# Fitting a helical minibinder to an S-protein homolog

How can a small helical protein grip a surface made mostly of loops? On this S-protein homolog from Asteroideae, the site mixes aromatic rings and a leucine with charged and amide side chains. A binder has to cover the greasy groups without stranding the polar ones away from water.

Target sequence: MNHRGNYFFLVLFISASYLAIRSYSCSKLKTKWTVYITNAVPDDIVVHIKSTDHDLGNHTISSNEVYSWTFCQKYFGTHFHGYFWWGSRYQSLALADQEILNICRIRFDGDEDCYWLVLADGFYVSASNKPFPDGWYKKKSW

Starting 64-residue binder: SQLFEELLQELREIRQEAKEANGGKVEFTADDRRRRYEIFQRAERTGVDADELYDALERLVDAQ

Folding the sequences together gives this model.
């Protein structure tokens, strides 16, 4: 079984940021969510992401890079919170709660995507990864 | 409760329609998933136990 070439080819098609995404298979009745955080400030940021049941730990996101994760949702009840550092600046906010996921819930095909953009003035969310600012909602300032 | 059974019956109908539309195989369309989501929103707003409702639906979908 020769998988080295195939894995290498697959890695080349997926941005380095997407290599952190673990592929999940959710049961038929659940929704598979992928949440993306793009760092658009000119420095590294650090994010700590956690929910009641899962702590994803600290992640450094370089300028113009993306961190993402996937989870399965029954109907409601999943709440991820993010804690962000940019040098001496600090902020925290819900990254995936009922309000945020309702903003992002537009596909209804078993898979949903939620996009966060971290800019110098604050934190923006969208259901679609369109060029800023169209379709982006500001949720919090630094 | 009566409301629980009404919501569960709505979920049964979605499952049955999906099954009939796909030759006996349960496959949910985007519209089916939207309708199901709306039922769970109603459960939350009315105090119906959404976990119990989900578990009941899961048993229906898993049954042969």
């Amino acid at each position: 079984m020769n998988h080295r070439g195939n894995y290498f080819f697959l890695v080349l098609f997926i941005s380095a940021s997407y290599l952190a995404i673990r592929s999940y298979s959710c049961s038929k009745l659940k929704t598979k969510w992928t949440v993306y955080i793009t760092n658009a400030v000119p420095d590294d940021i650090v994010v700590h992401i956690k929910s009641t049941d899962h702590d994803l730990g600290n992640h450094t996101i370089s300028s113009n890079e993306v961190y993402s994760w996937t989870f399965c949702q029954k109907y409601f009840g999943t709440h991820f919170h993010g804690y962000f550092w940019w040098g001496s600046r600090y902020q925290s906010l819900a990254l995936a709660d009922q309000e945020i996921l309702n903003i992002c819930r537009i596909r209804f095909d078993g898979d949903e995507d939620c996009y966060w953009l971290v800019l110098a003035d604050g934190f923006y969310v969208s259901a679609s990864n369109k060029p800023f600012p169209d379709g982006w909602y500001k949720k919090k300032s630094w | 409760s009566q409301l629980f059974e009404e919501l569960l019956q709505e979920l049964r109908e979605i499952r049955q329609e999906a099954k009939e539309a796909n030759g006996g195989k349960v496959e949910f369309t985007a519209d089916d998933r939207r309708r199901r989501y709306e039922i769970f929103q109603r459960a939350e707003r009315t105090g119906v136990d959404a976990d119990e409702l989900y578990d009941a639906l899961e048993r229906l979908v898993d049954a042969q």

The binder's second and third helices and a loop face target Lys28 to Lys30, Lys74 to Phe76, and Arg105 to Gly110, along with the helical Gln98 and Asn102. All structures and binding outcomes here are computational predictions, not measured results. Each candidate makes swaps in the best design so far and is compared with it.

## Phe40Met

Binder Phe40, in helix 2, rests against target Tyr75. With methionine there, the candidate ranks about the same and is not kept. Met40 reaches both Tyr75 and Phe76 of the target, so a flexible nonpolar chain appears able to stand in for the ring.

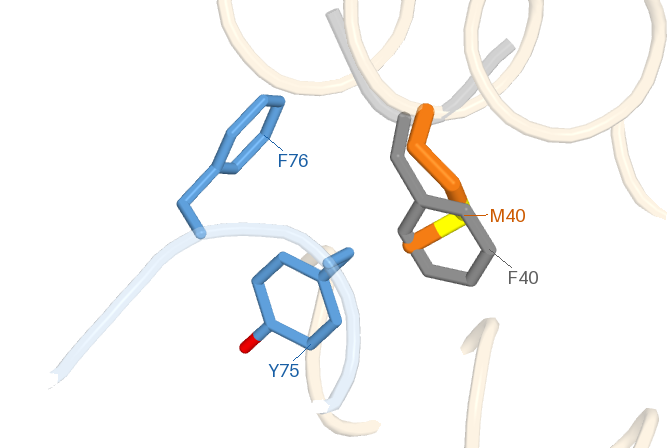
Phe40Met beside target Tyr75 and Phe76, with the old side chain gray, the new one orange and target residues blue. Each close-up shows one of several predicted models, with close polar atoms joined by dashes; the text follows the consensus of the predictions, so the two can differ.

## Val26Glu/Phe28Ala/Tyr37Gln/Leu57Ile

In the binder's loop, Val26 hydrogen-bonds through its backbone to target Lys28, and Phe28 covers target Lys28 and Leu29. Tyr37 meets target Phe76, Arg105 and Phe108 and hydrogen-bonds to Asn102 and Arg105, while Leu57 touches target Leu29.

The calculation strongly disfavors this candidate and finds no reliable pose. Losing two aromatic rings may be responsible, but no swap is isolated.

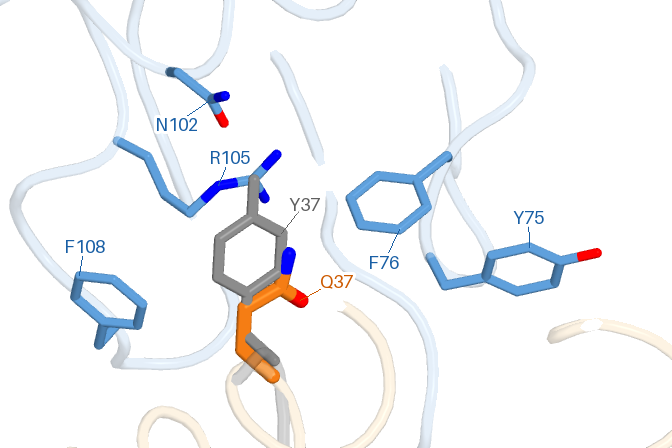
Tyr37Gln, laid onto the earlier pose, near target Phe76, Asn102, Arg105 and Phe108.

## Tyr54Phe

Binder Tyr54, in helix 3, lies against target Leu29, Lys74 and Tyr75. Removing its hydroxyl leaves predicted affinity essentially unchanged, and tyrosine stays. Phe54 keeps those neighbors and adds target Lys30, suggesting that the ring does the work.

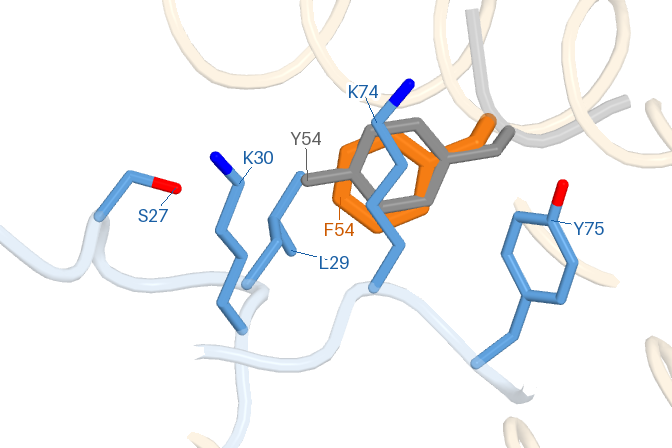
Tyr54Phe among target Leu29, Lys30, Lys74 and Tyr75.

## Asp32Asn/Tyr54Trp/Val61Tyr

Binder Asp32 has no persistent target contact, Tyr54 sits between target Leu29 and the Lys74 loop, and Val61 touches target Leu29. Together the swaps are predicted to stabilize the complex, and all three are carried forward.

Trp54 adds target Lys30, Tyr61 stays on Leu29, and Asn32 remains unengaged. The larger rings may bury more nonpolar surface, though their shares cannot be separated. The gain comes even though binder Val26 and Arg36 lose their hydrogen bonds and Glu58 pulls back from target Leu29.

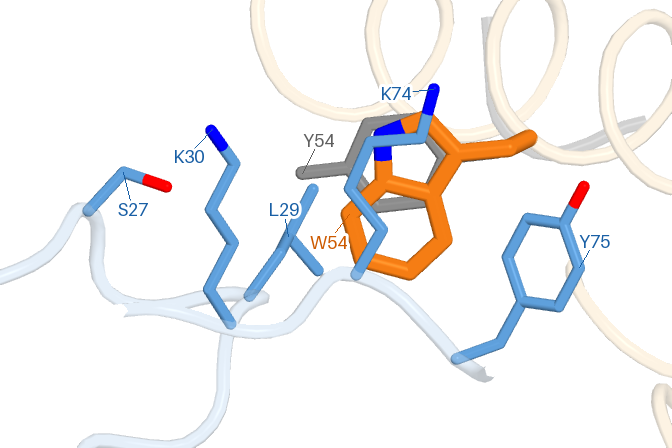
Tyr54Trp among target Leu29, Lys30, Lys74 and Tyr75.

## Asp51Glu

Binder Asp51, in helix 3, forms a salt bridge with target Lys74 and hydrogen-bonds to Tyr75. Lengthening it makes little difference to the ranking, so the swap is set aside. Glu51 loses the backbone hydrogen bond but retains the salt bridge and side-chain bonding to Tyr75, which may explain the tolerance.

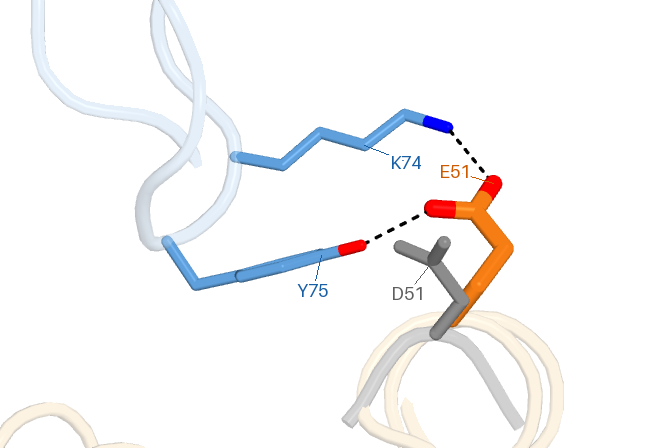
Asp51Glu beside target Lys74 and Tyr75.

## Arg33Glu/Arg36Ala/Glu44Pro

Along binder helix 2, Arg33 hydrogen-bonds to the backbone of target Lys28 and lies against Asp109 and Gly110. Arg36 grazes target Leu29, and Glu44 touches target Phe76.

This combination is expected to reduce affinity sharply, and its placement is uncertain. An acid near target Asp109 could be repelled, and proline could disrupt the helix.

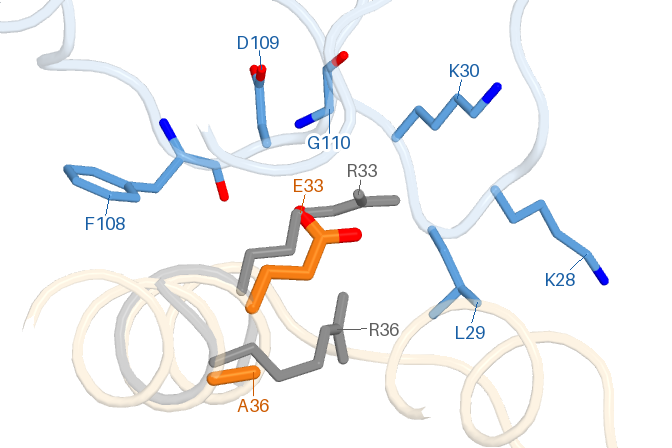
Arg33Glu and Arg36Ala, laid onto the earlier pose, near target Lys28, Leu29 and Asp109.

## Phe40Tyr

This swap adds a hydroxyl to the binder ring that contacts target Tyr75. The candidate ranks far lower, with no dependable pose. Since phenylalanine and methionine both serve here, the position probably lacks room or a hydrogen-bond partner for a polar tip.

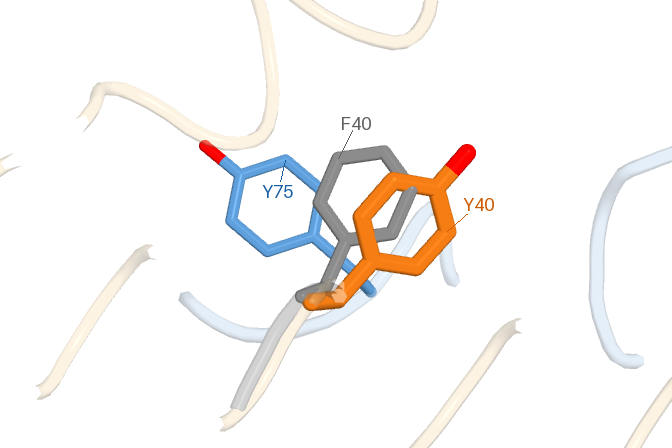
Phe40Tyr, laid onto the earlier pose, beside target Tyr75.

## Arg33Asn/Tyr37Met/Glu44Ile/Asp51Leu

Binder Arg33 spans target Lys28, Asp109 and Gly110, and Tyr37 bonds to target Asn102 and Arg105. Glu44 touches target Phe76, and Asp51 pairs with target Lys74.

Predicted binding diminishes greatly, and the model cannot place the binder with confidence. Stripping polar groups from across the interface is a plausible cause, though no single swap can be blamed.

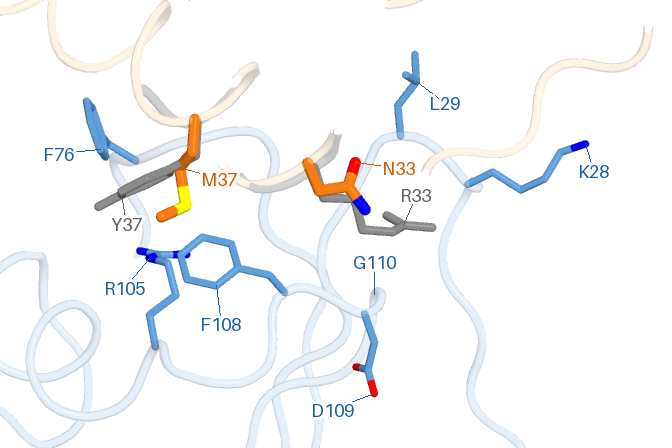
Tyr37Met and Arg33Asn, laid onto the earlier pose, near target Phe76, Arg105, Phe108 and Asp109.

## Phe28Val/Arg33Lys/Tyr37Met/Glu58Gln

Binder Phe28 covers target Lys28 and Leu29, and Glu58 only brushes target Leu29 and Lys30. Arg33 reaches target Asp109, and Tyr37 spans target Phe76, Asn102, Arg105 and Phe108. The swaps are predicted to destabilize the complex substantially.

Val28 loses target Leu29, and Met37 keeps only Arg105 and Phe108. Lys33 shifts to hydrogen-bond with target Thr31 and the Phe108 backbone, while Gln58 stays marginal. The new bonds apparently cannot offset the lost interactions.

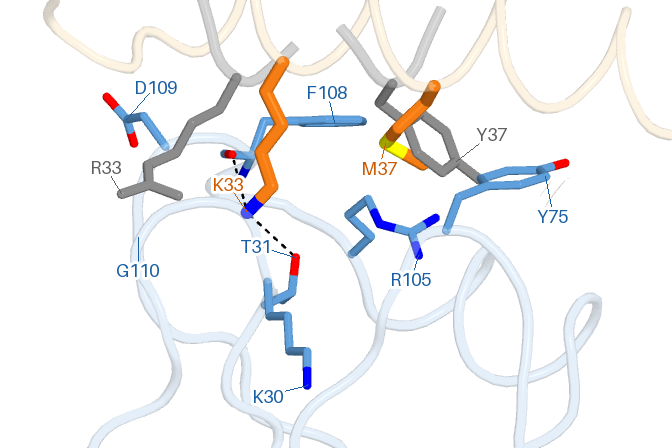
Arg33Lys and Tyr37Met near target Thr31, Arg105 and Phe108.

## Ala30Gly/Arg34Ser/Tyr61Phe

Binder Ala30 and Arg34, in helix 2, both press on target Phe108, and Tyr61 contacts target Leu29. This candidate is heavily disfavored by the calculation.

Phe61 keeps its contact, but Gly30 and Ser34 hardly reach Phe108, and binder Arg33 and Tyr37 lose hydrogen bonds to target Lys28 and Asn102. The small residues probably uncover the target ring and may also loosen the helix.

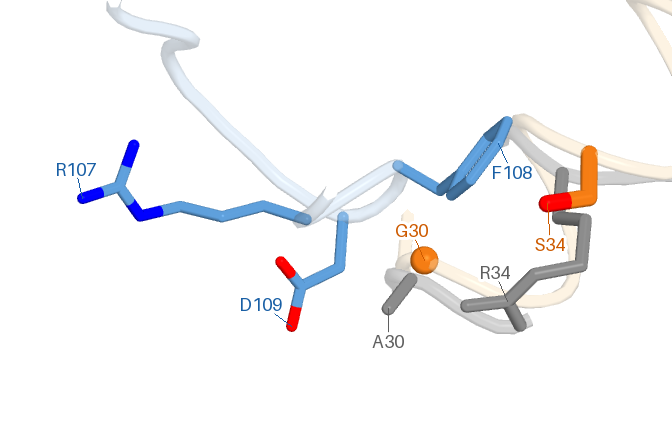
Ala30Gly and Arg34Ser beside target Phe108 and Asp109.

## Trp54Thr

Binder Trp54 bridges target Leu29, Lys30, Lys74 and Tyr75. Threonine is expected to reduce affinity greatly and yields no trustworthy pose. Tyrosine, phenylalanine and tryptophan are all accommodated, so spanning these loops seems to require a broad side chain.

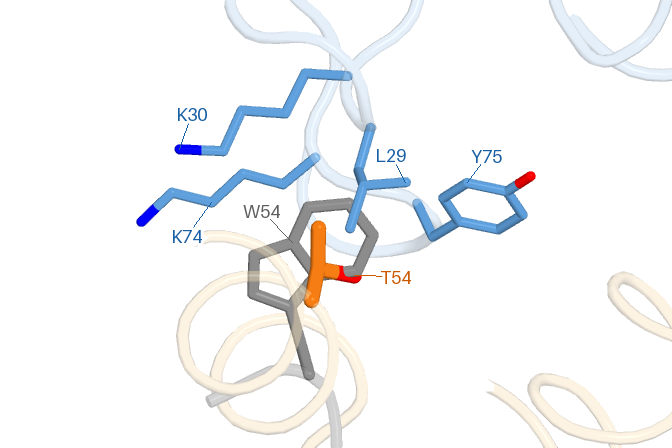
Trp54Thr, laid onto the earlier pose, among target Leu29, Lys30, Lys74 and Tyr75.

## Arg33Gln/Gln41Trp/Ala50Phe

Binder Arg33 lies against target Asp109 and Gly110, Gln41 against target Phe76, and Ala50 against target Tyr75. The candidate ranks much lower.

The modelled binder moves elsewhere on the target, with Gln33 near Leu117 and Lys130 to Phe132, Phe50 on Pro133, and Trp41 skimming Asp121 and Tyr124. The bulky rings may not fit the original interface.

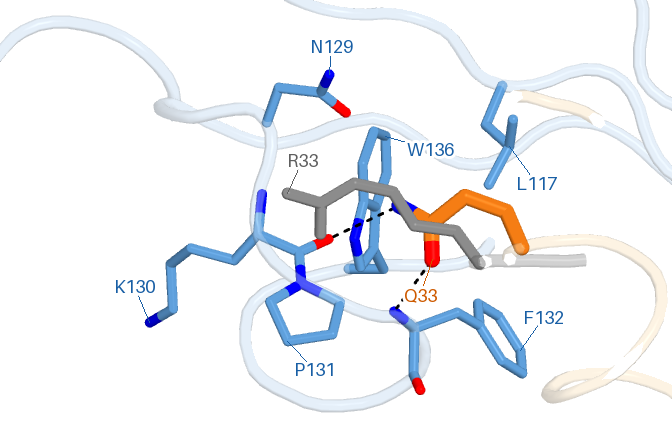
Arg33Gln, with the old binder laid onto the new pose, near target Leu117, Lys130, Pro131 and Phe132.

## Ala30Lys

Binder Ala30 offers only a methyl group to target Phe108. Lysine is predicted to boost binding and joins the best design so far. It contacts both Phe108 and Asp109 of the target. Its hydrocarbon stem likely covers the ring while its charge complements the acid, although no salt bridge is modelled.

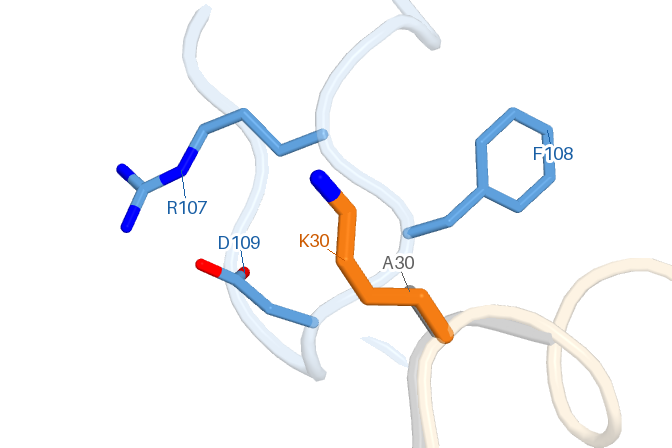
Ala30Lys beside target Phe108 and Asp109.

## Lys30Arg/Arg33Lys/Ala50Glu/Tyr61Arg

Binder Lys30 and Arg33 both meet target Asp109, while Ala50 touches target Tyr75 and Tyr61 touches target Leu29. The calculation disfavors these swaps by a wide margin and settles on no clear pose. Putting charges at the nonpolar contacts of positions 50 and 61 may be costly, but the lysine and arginine exchanges could also contribute.

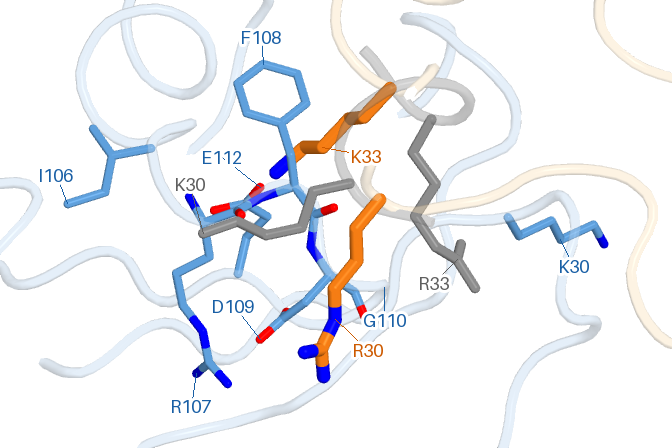
Arg33Lys and Lys30Arg, laid onto the earlier pose, near target Phe108, Asp109 and Gly110.

## Val26Ile

Binder Val26, in the loop, now has no lasting target contact. Isoleucine ranks about level with it and is not adopted. It too stays clear of the target, presumably leaving the extra carbon nothing to cover.

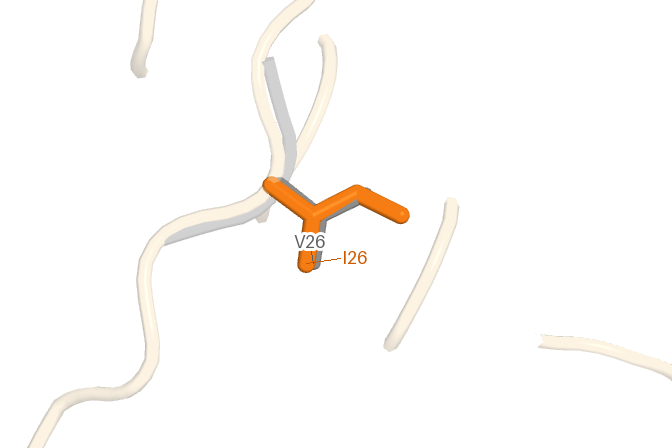
Val26Ile, with no target residue close enough to be drawn.

## Arg33Trp/Arg34Ile/Tyr37Trp

Binder Arg33, Arg34 and Tyr37 line the target loop from Arg105 to Gly110, with Tyr37 also reaching target Phe76 and Asn102. A large drop in affinity is predicted.

Trp33 moves onto target Arg105 and Phe108, Trp37 retains only Phe76, and Ile34 disengages. The hydrogen bonds from positions 33 and 37 vanish, suggesting that the added bulk displaces useful interactions.

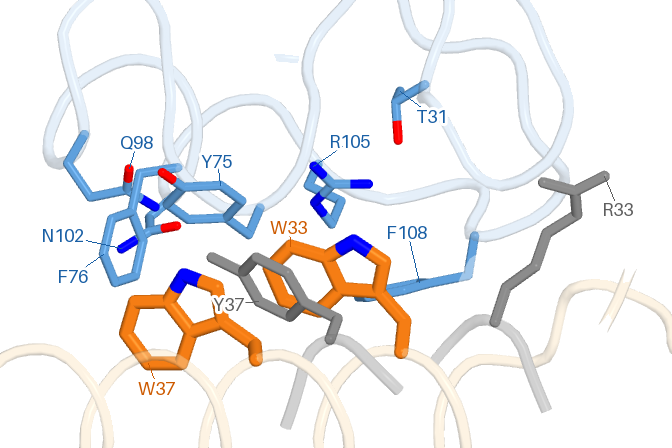
Arg33Trp and Tyr37Trp near target Phe76, Arg105 and Phe108.

## Tyr37Phe/Gln41Glu/Glu44Met/Asp51Glu

Binder Tyr37 hydrogen-bonds to target Asn102 and Arg105. Gln41 and Glu44 touch target Phe76, with Glu44 also bonding to Gln98, and Asp51 engages target Lys74 and Tyr75. The swaps are expected to enhance affinity, and all are kept.

Phe37 nestles among target Tyr75, Asn102, Arg105 and Phe108, while Glu41 takes over hydrogen bonding to Gln98 and Asn102. Met44 lies against target Phe76 and Gln98, and Glu51 keeps the Lys74 salt bridge. Binder Phe40, Ala50 and Glu51 now also touch target Phe76, so better burial of that ring may contribute. Asp51Glu alone was neutral earlier, and the other swaps are not isolated.

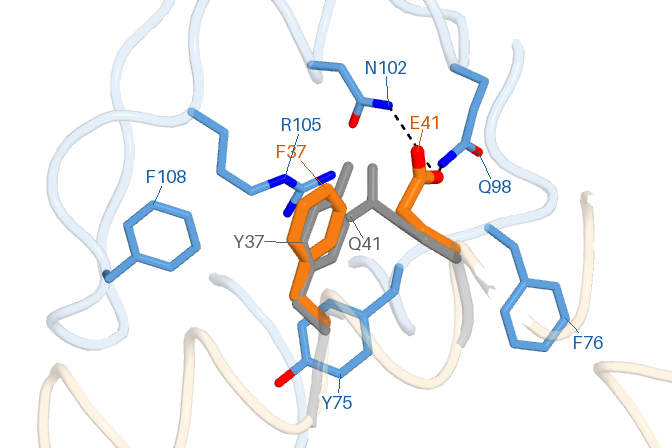
Tyr37Phe and Gln41Glu near target Tyr75, Gln98, Asn102, Arg105 and Phe108.

## The resulting design

The best design overall carries Ala30Lys/Asp32Asn/Tyr37Phe/Gln41Glu/Glu44Met/Asp51Glu/Tyr54Trp/Val61Tyr. It ranks far higher than the start, and its interface is predicted with confidence.

Final sequence: SQLFEELLQELREIRQEAKEANGGKVEFTKDNRRRRFEIFERAMRTGVDAEELWDALERLYDAQ

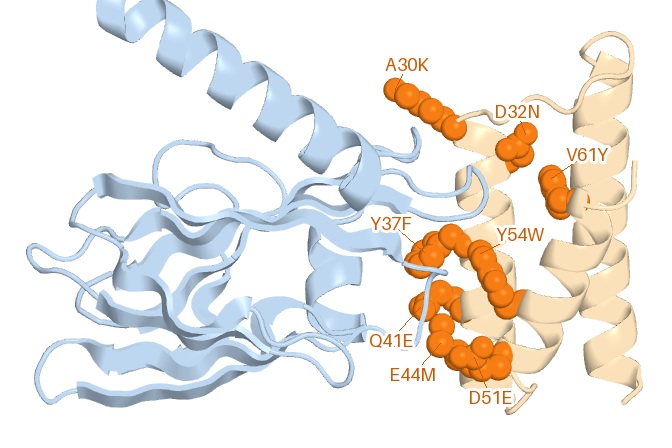
The final complex, with the target pale blue, the binder pale orange and side chains that differ from the start as orange spheres.

## What this target wants

The predictions favor nonpolar cover for target Leu29, Tyr75 and Phe76. The clearest evidence is for an aromatic ring at binder position 54 and phenylalanine or methionine at 40. Binder Phe28, Leu57 and Tyr61 surround target Leu29, while Phe37 and Met44 extend the cover along helix 2, though these were changed only in groups.

Around target Phe108 and Asp109, the predictions favor long basic side chains: binder Lys30, supported by a single swap, alongside Arg33 and Arg34. Every candidate replacing Arg33 ranks far lower, but always with other swaps present. Acids suit binder position 51, opposite target Lys74, and apparently 41, opposite target Gln98 and Asn102.

The calculation argues against tyrosine at binder position 40 and a small residue such as threonine at 54. More tentatively, it disfavors shrinking 28, 30 or 34, placing tryptophan at 33, 37 or 41, adding bulk or charge at 50, and putting proline in helix 2.